# Single substitutions in a minibinder against a TipAS domain protein

The starting design is a 90-residue minibinder that lies against a mostly helical surface of its target, a bacterial TipAS antibiotic-recognition domain-containing protein. Every structure and outcome described here is predicted by a model, and none is an experimental measurement.

Target sequence: MTLQDSASEYLEQCRQALTVEQTKSLAETKNWSHVDKTRTHIDWDVLYKELTPLIDSSFPASPEVQAIITRHYSIASRFYLPSQKAYIGMALFYRDNPDMKVFHNAYHPKMVDFLSEAIFYYASRNL

Starting design: GMIILDKKQLERIRRVFYRTGETSAYSMFLFLLLFADDPNAFAKEILDALAEAGESDSAENNKKLAKAFKKVNKKYFKKAKKSHKKDFGN

Predicted structure:
Amino acid sequence: MTLQDSASEYLEQCRQALTVEQTKSLAETKNWSHVDKTRTHIDWDVLYKELTPLIDSSFPASPEVQAIITRHYSIASRFYLPSQKAYIGMALFYRDNPDMKVFHNAYHPKMVDFLSEAIFYYASRNL
Amino acid sequence: GMIILDKKQLERIRRVFYRTGETSAYSMFLFLLLFADDPNAFAKEILDALAEAGESDSAENNKKLAKAFKKVNKKYFKKAKKSHKKDFGN
């Protein structure tokens, strides 16, 4: 099962899980005031640069890609622990929002599609 | 200080975007609260738009608010992207 092949009803549940969970977390934590946002930005940038050379030579499910996604999830967990559906919702936000797509694809033209499938695989097996 | 949106403000912003079918724009708003170059300036412009529109929950007012919020999102995303290129070499 891949993100691209998933039923639209399930994907909508993932989008809703993301917005519900993030809104609750923001309200409970004074807008994520506990998180070092600059460092989080830097740490994700490092991961995307590590992922970039693997996109043309590896698969989203490969062990080396999944090790990078494990670190991506760990960084996201600084805010709160995303559920399976919410983490998939994050992948959908990246893929489907035009600005997020431009942002990620600046690293590599296939980044957002590759990253979103890698997140989907990670969430499906580990969350 | 940091501008903190309370639960009532967050739920109203979420409701505006939900009722106008703009879930992706709501997710961008949440992203920018975190990663805008100046999150306080971003939050202030969102709050100013709320204050200007008043408390009406009409479909017309929600459409106007969603449009205003998207304009603010776009402004601050462009700033964040420009700053990202300078800071991270990309």

Binder helix 2 forms the middle of the interface. Its M28 and F31 rest on target F93 and M100, its L30 and L33 meet target L26, and its L34 and F35 reach a patch that includes target W32, W44 and F79. On one flank, the binder's N-terminal loop and helix 1 lie along target L26, A27, K30 and N31. On the other, binder helix 4 pairs K74 with target D99 in a salt bridge and brings H84 and F88 to the surface around target H41, D45 and F103.

Each trial makes one substitution in the binder and is compared with the working design, meaning the best design so far. At first this is the starting design.

1. Relative to the working design, F88D weakens the predicted association with the target. In helix 4, binder F88 lies against target H41, I42 and D45 and makes a backbone hydrogen bond to target K49, whereas D88 holds no lasting contact. Elsewhere, binder Y18 gains a hydrogen bond to target T19, but binder F35 and K74 lose packing against target T40 and D99, respectively. A short carboxylate probably cannot cover the surface that the ring does, and it may be repelled by target D45. F88 stays.

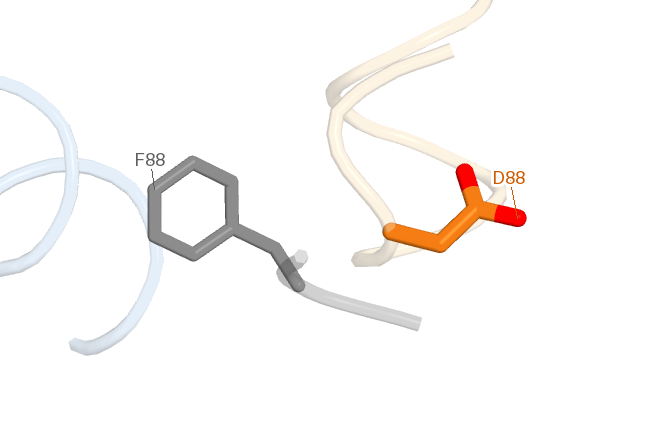
F88D, with the old binder laid onto the new pose, the old side chain in gray and the new one in orange; target residues are blue in close-ups, but none is near enough to be drawn here. Here and below, any dashes link polar atoms that lie close in one sampled model; the description keeps to bonds found in a majority of the models.

2. Predicted binding strength for the I4F variant is lower than for the working design. Binder I4, in the N-terminal loop, rests against target loop residues K30 and N31. The phenylalanine keeps both partners and also reaches target S33, so the contacts do not explain the decline. The substitution is not kept.

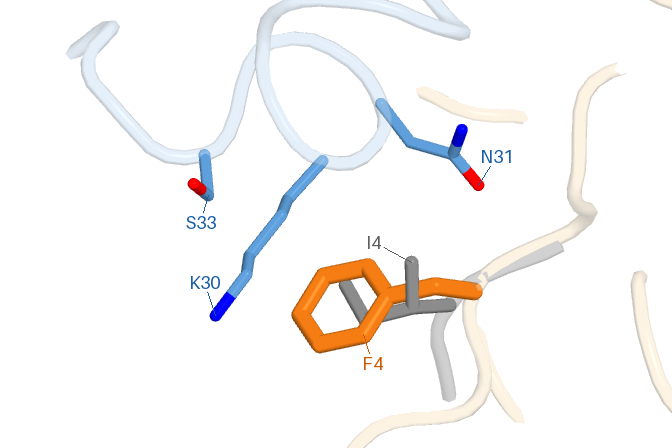
I4F with target K30, N31 and S33.

3. The modeled complex suggests that I4Q loosens binding compared with the working design. Glutamine still touches target K30 but lets go of N31, and the backbone hydrogen bond to that asparagine passes from binder L5 to I3. Binder L30 and L34 also lose packing against target L26 and K37, respectively, although binder Y18 gains a hydrogen bond to target T19. The flexible amide side chain may allow the loop to slip out of register. I4 is retained.

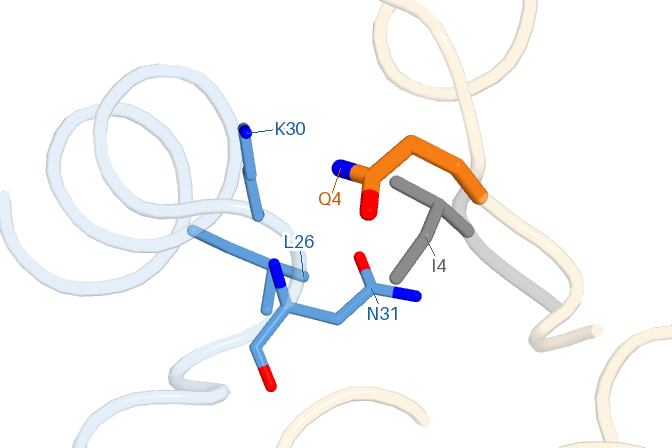
I4Q with target L26, K30 and N31.

4. The D87R variant is predicted to bind the target far more tightly than the working design. Neither aspartate nor arginine at this helix 4 position makes a persistent target contact, and the only addition is a hydrogen bond from binder N90 to the backbone of target A106, which seems too little to explain so large an effect. One possibility is longer-range electrostatics, since the neighboring binder residues H84 and F88 lie against the acidic target D45. D87R is carried forward.

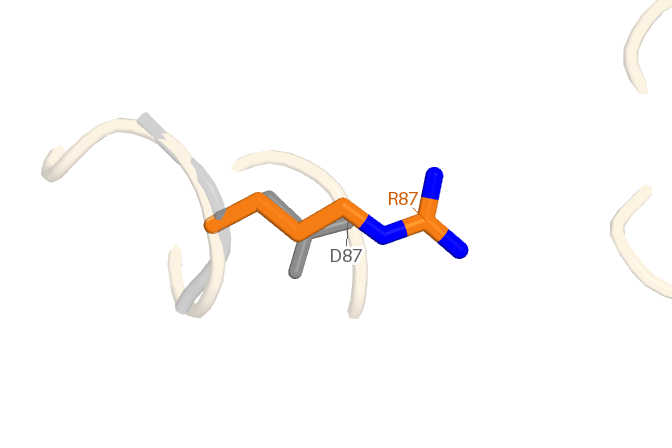
D87R, with no target residue near enough to be drawn.

5. Relative to the working design, which now carries D87R, A25N leaves the predicted association essentially unaltered. Binder A25, in helix 2, has no stable partner on the target, and the asparagine only grazes target N97. Binder R14 picks up a contact with target T19. Position 25 appears too peripheral for the added amide to matter, and A25 stays.

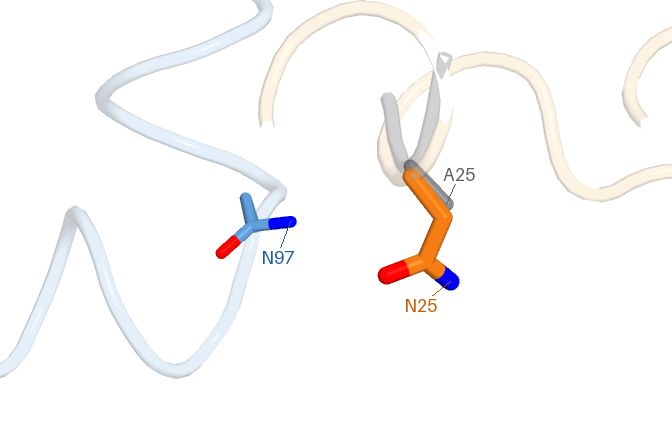
A25N with target N97.

6. Computed binding strength for the F88R variant is far lower than for the working design. Arginine keeps contact with target D45 but gives up target H41 and I42, and the backbone hydrogen bond to target K49 is replaced by a close approach of two positive charges. Binder I4, F35 and N90 also lose contacts, while Y18 and L34 gain hydrogen bonds. Together with F88D, this suggests that the site favors a nonpolar ring over a charge of either sign. F88 is retained.

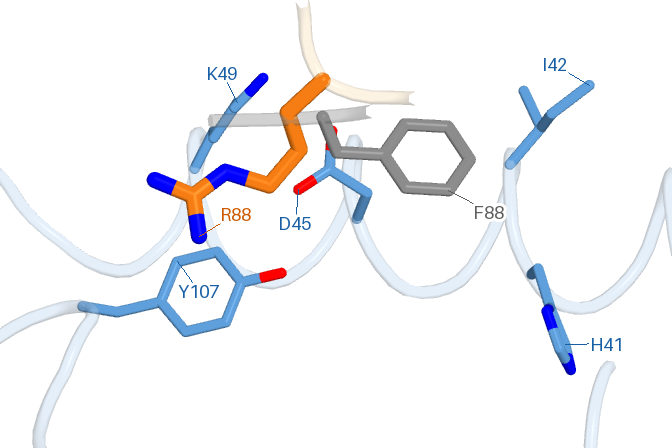
F88R with target H41, I42, D45, K49 and Y107.

7. The modeled complex suggests that S27P does not appreciably change binding from that of the working design. Binder S27, in helix 2, touches target F93, and proline extends this to target L18 and T19. Binder L10, S24 and L34 gain contacts as well. The extra nonpolar packing may be offset by the cost of placing proline in a helix, where it cannot donate a backbone hydrogen bond. S27 stays.

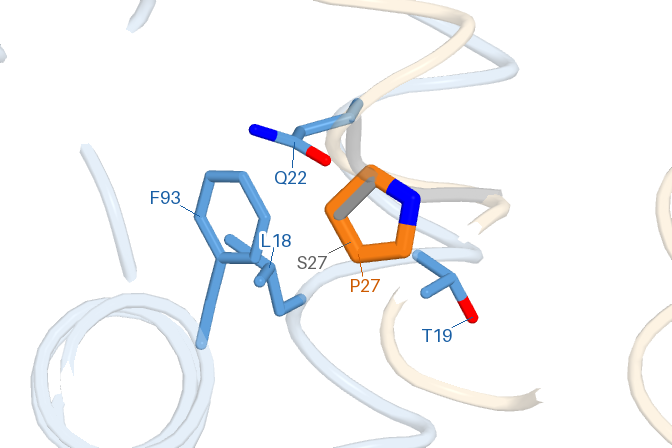
S27P with target L18, T19, Q22 and F93.

8. The A80F variant is expected to bind the target more tightly than the working design. Binder A80, in helix 4, makes no lasting contact, whereas phenylalanine reaches target H41 and F103. The ring plausibly fills space beside these two aromatic side chains that a methyl group leaves open. Farther away, binder E11 and R14 settle against target T23 and T19, respectively, and binder T23 forms a hydrogen bond to target Q16, although the bond from binder N90 to target A106 is lost. A80F joins D87R in the working design.

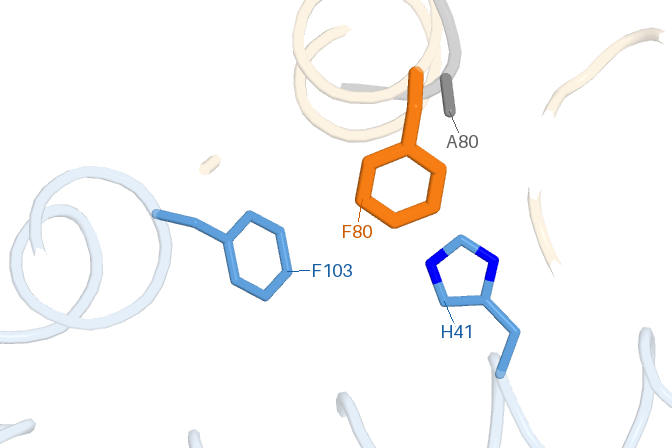
A80F with target H41 and F103.

9. Relative to the working design, L10T weakens the modeled association with the target. Binder L10, in helix 1, covers the nonpolar target residues L26 and A27, while threonine touches only target T23. The surrounding segment loses its hold too: binder I4 and K7 part from target N31 and A27, respectively, and binder L5 loses its backbone hydrogen bond to target N31. Leucine probably anchors this flank in a way that the shorter, more polar threonine cannot. L10 is retained.

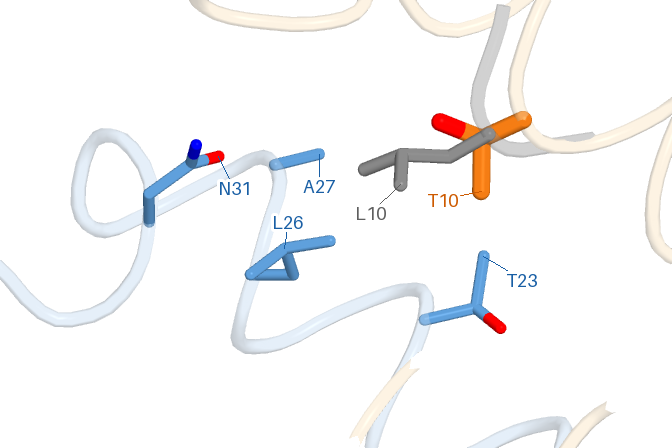
L10T with target T23, L26, A27 and N31.

10. Predicted binding strength for the I4V variant is about level with the working design. Valine meets target K30 and N31 as isoleucine does, and the only contact lost is between binder E11 and target T23. Both side chains are nonpolar and β-branched, and the extra carbon of isoleucine seems dispensable here. The working design keeps I4.

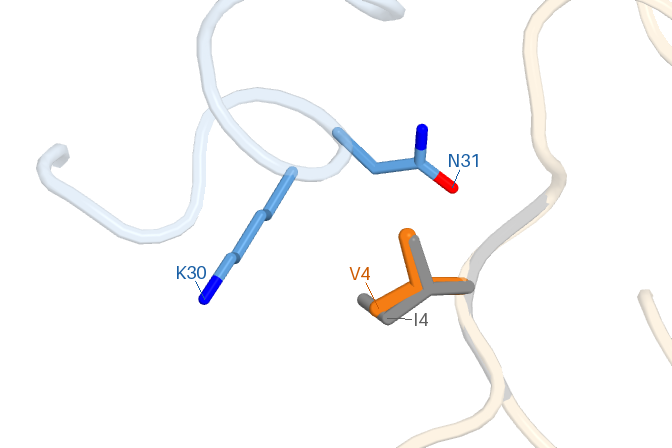
I4V with target K30 and N31.

11. The modeled complex suggests that L30A tightens binding compared with the working design. Binder L30, in helix 2, lies against target Q22 and L26, whereas alanine meets target W32. Its neighbors rearrange: binder S27 gains a hydrogen bond to target Q22, binder T23 reaches target R15, and binder L34 moves from target W32 to V35. In exchange, binder S24 loses its backbone hydrogen bond to target N97, and binder F31 leaves target F93. The smaller side chain may let the helix seat more comfortably and free target Q22 for hydrogen bonding. L30A is carried forward with A80F and D87R.

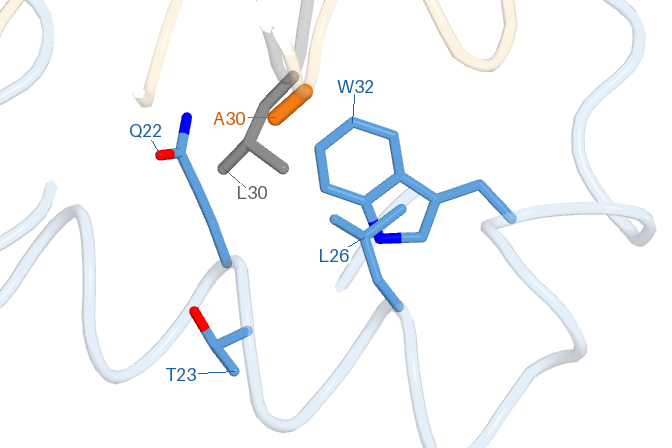
L30A with target Q22, T23, L26 and W32.

12. The S24N variant is predicted to bind about as tightly as the working design. Binder S24, early in helix 2, sits against target D96 and N97, and asparagine trades these for target F93. Binder A30 and L34 add contacts with target Q22 and W32, respectively, and binder N90 regains its hydrogen bond to the backbone of target A106. The gains and losses apparently balance, and S24 stays.

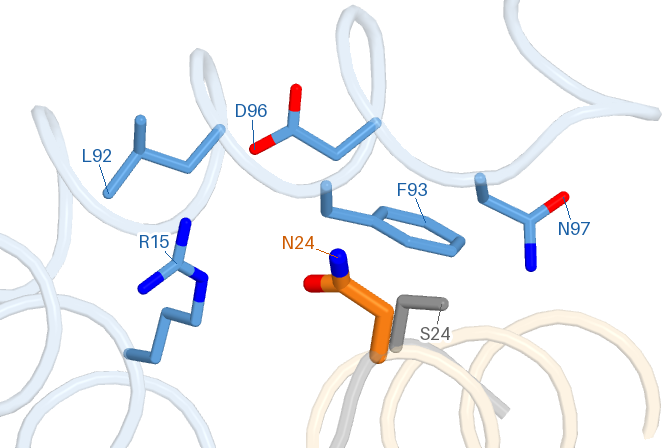
S24N with target R15, L92, F93, D96 and N97.

13. Relative to the working design, L34V makes little difference to the computed association. Binder L34, late in helix 2, leans on target V35 and K37, while valine leans on target W32. Both make the backbone hydrogen bond to target K37, and in the variant binder L33 also touches target N31. Either aliphatic side chain seems able to find a partner in this target loop. L34 is retained.

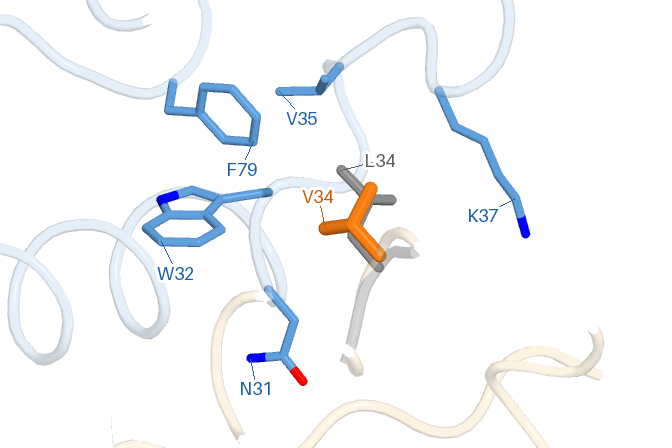
L34V with target N31, W32, V35, K37 and F79.

14. Modeled binding strength for the binder's T23E variant is roughly level with the working design. The threonine, in helix 2, touches target R15 and forms a hydrogen bond to target Q16. Glutamate preserves both interactions and adds packing against target Q16 and T19, but it brings its negative charge close to target E12. That repulsion may cancel the benefit of the longer reach. Binder T23 stays.

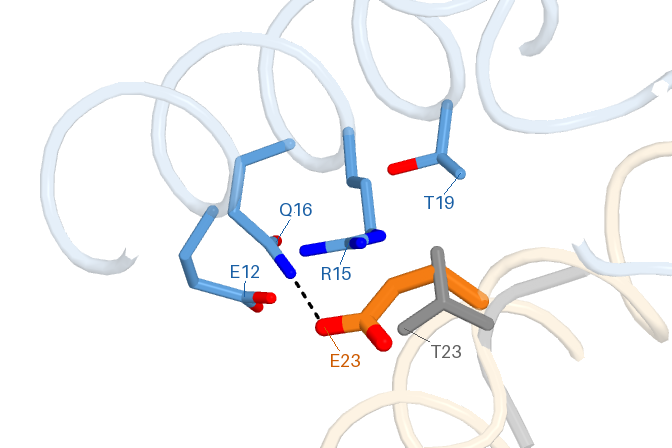
Binder T23E with target E12, R15, Q16 and T19.

15. The modeled complex suggests that A25L leaves binding much as it is in the working design. Alanine and leucine both merely brush target N97. Binder S24 and N90 gain hydrogen bonds to target N97 and the backbone of target A106, respectively, without evident benefit. As with A25N, the side chain probably lies too near the edge of the interface to contribute. A25 is retained.

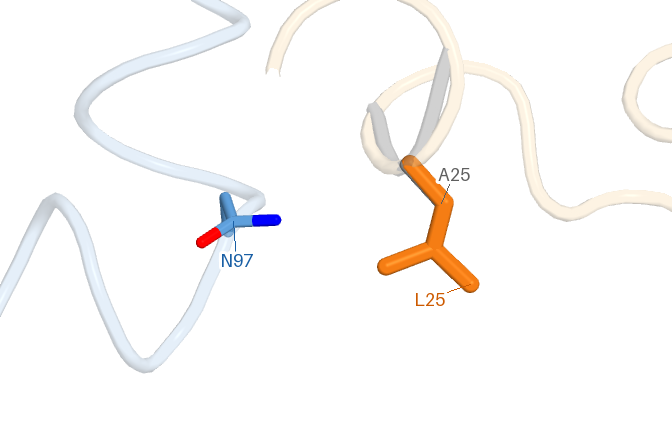
A25L with target N97.

16. The N90Q variant is expected to bind about as tightly as the working design. Binder N90, the C-terminal residue, rests on target Y107, and the longer glutamine also reaches target K49. An added contact between a chain end and a flexible lysine is likely to be worth little. N90 stays.

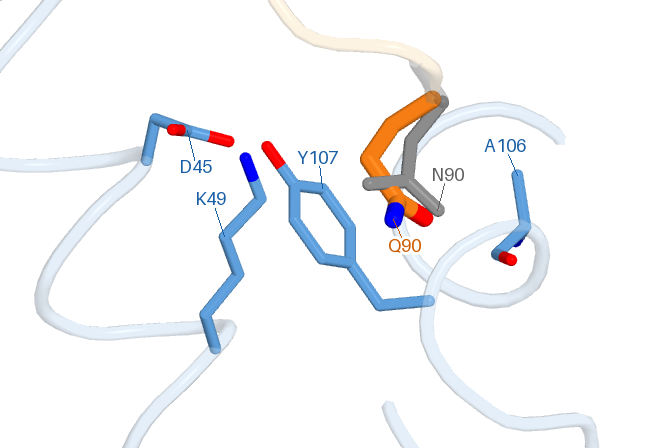
N90Q with target D45, K49, A106 and Y107.

17. Relative to the working design, I4Y does not appreciably alter the predicted association. Tyrosine lies against target K30 and N31, just as isoleucine does. An aromatic ring can therefore be accommodated here, and bulk alone is unlikely to explain the decline with I4F. The two rings are tried in different working designs, so the contrast cannot be assigned to the tyrosine hydroxyl. I4 is retained.

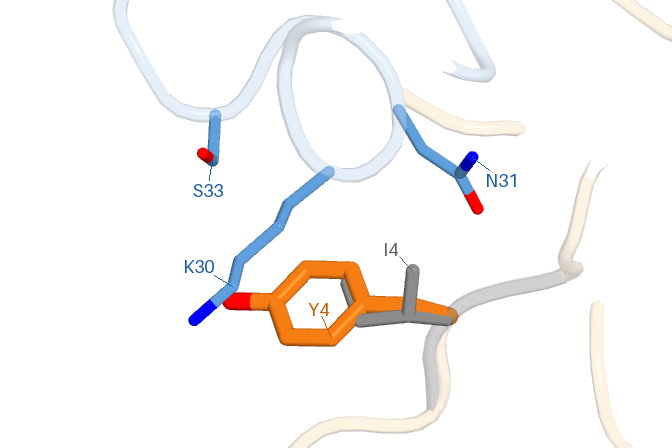
I4Y with target K30, N31 and S33.

The best design overall is L30A/A80F/D87R. It is predicted to bind far more tightly than the starting design, and its interface is modeled with confidence.

Final design: GMIILDKKQLERIRRVFYRTGETSAYSMFAFLLLFADDPNAFAKEILDALAEAGESDSAENNKKLAKAFKKVNKKYFKKFKKSHKKRFGN

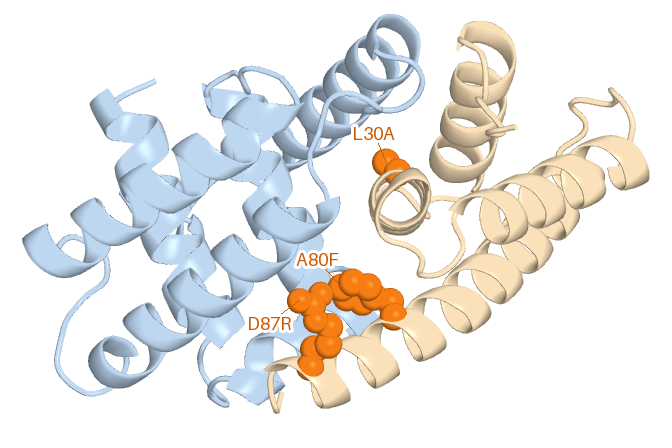
The whole final complex, with the target in pale blue, the binder in pale orange and the L30A/A80F/D87R side chains as orange spheres.

Against this target, the predictions favor a binder with an aromatic face on helix 4. Phenylalanine at binder position 80 covers target H41 and F103, and phenylalanine at 88 covers target H41, I42 and D45. Arginine is strongly preferred to aspartate at binder position 87, although it has no persistent partner. Binder K74, F77 and H84 complete this face in the model, but no trial tests them.

On helix 2, the predictions favor a small side chain at binder position 30, with alanine preferred to leucine. It sits among larger nonpolar residues, including the untested binder M28, F31 and F35, which together cover target W44, F79, F93 and M100. On the N-terminal flank, they favor leucine at binder position 10 against target L26 and A27, while isoleucine, valine and tyrosine serve about equally at position 4.

The changes to avoid, according to the predictions, are a charged residue at binder position 88, a short polar residue such as threonine at 10 and, at least in the starting design, glutamine or phenylalanine at 4. The substitutions tried at binder positions 23, 24, 25, 27, 34 and 90 are tolerated without clear gain, even where they touch more of the target, so added contact alone is a poor guide to tighter predicted binding.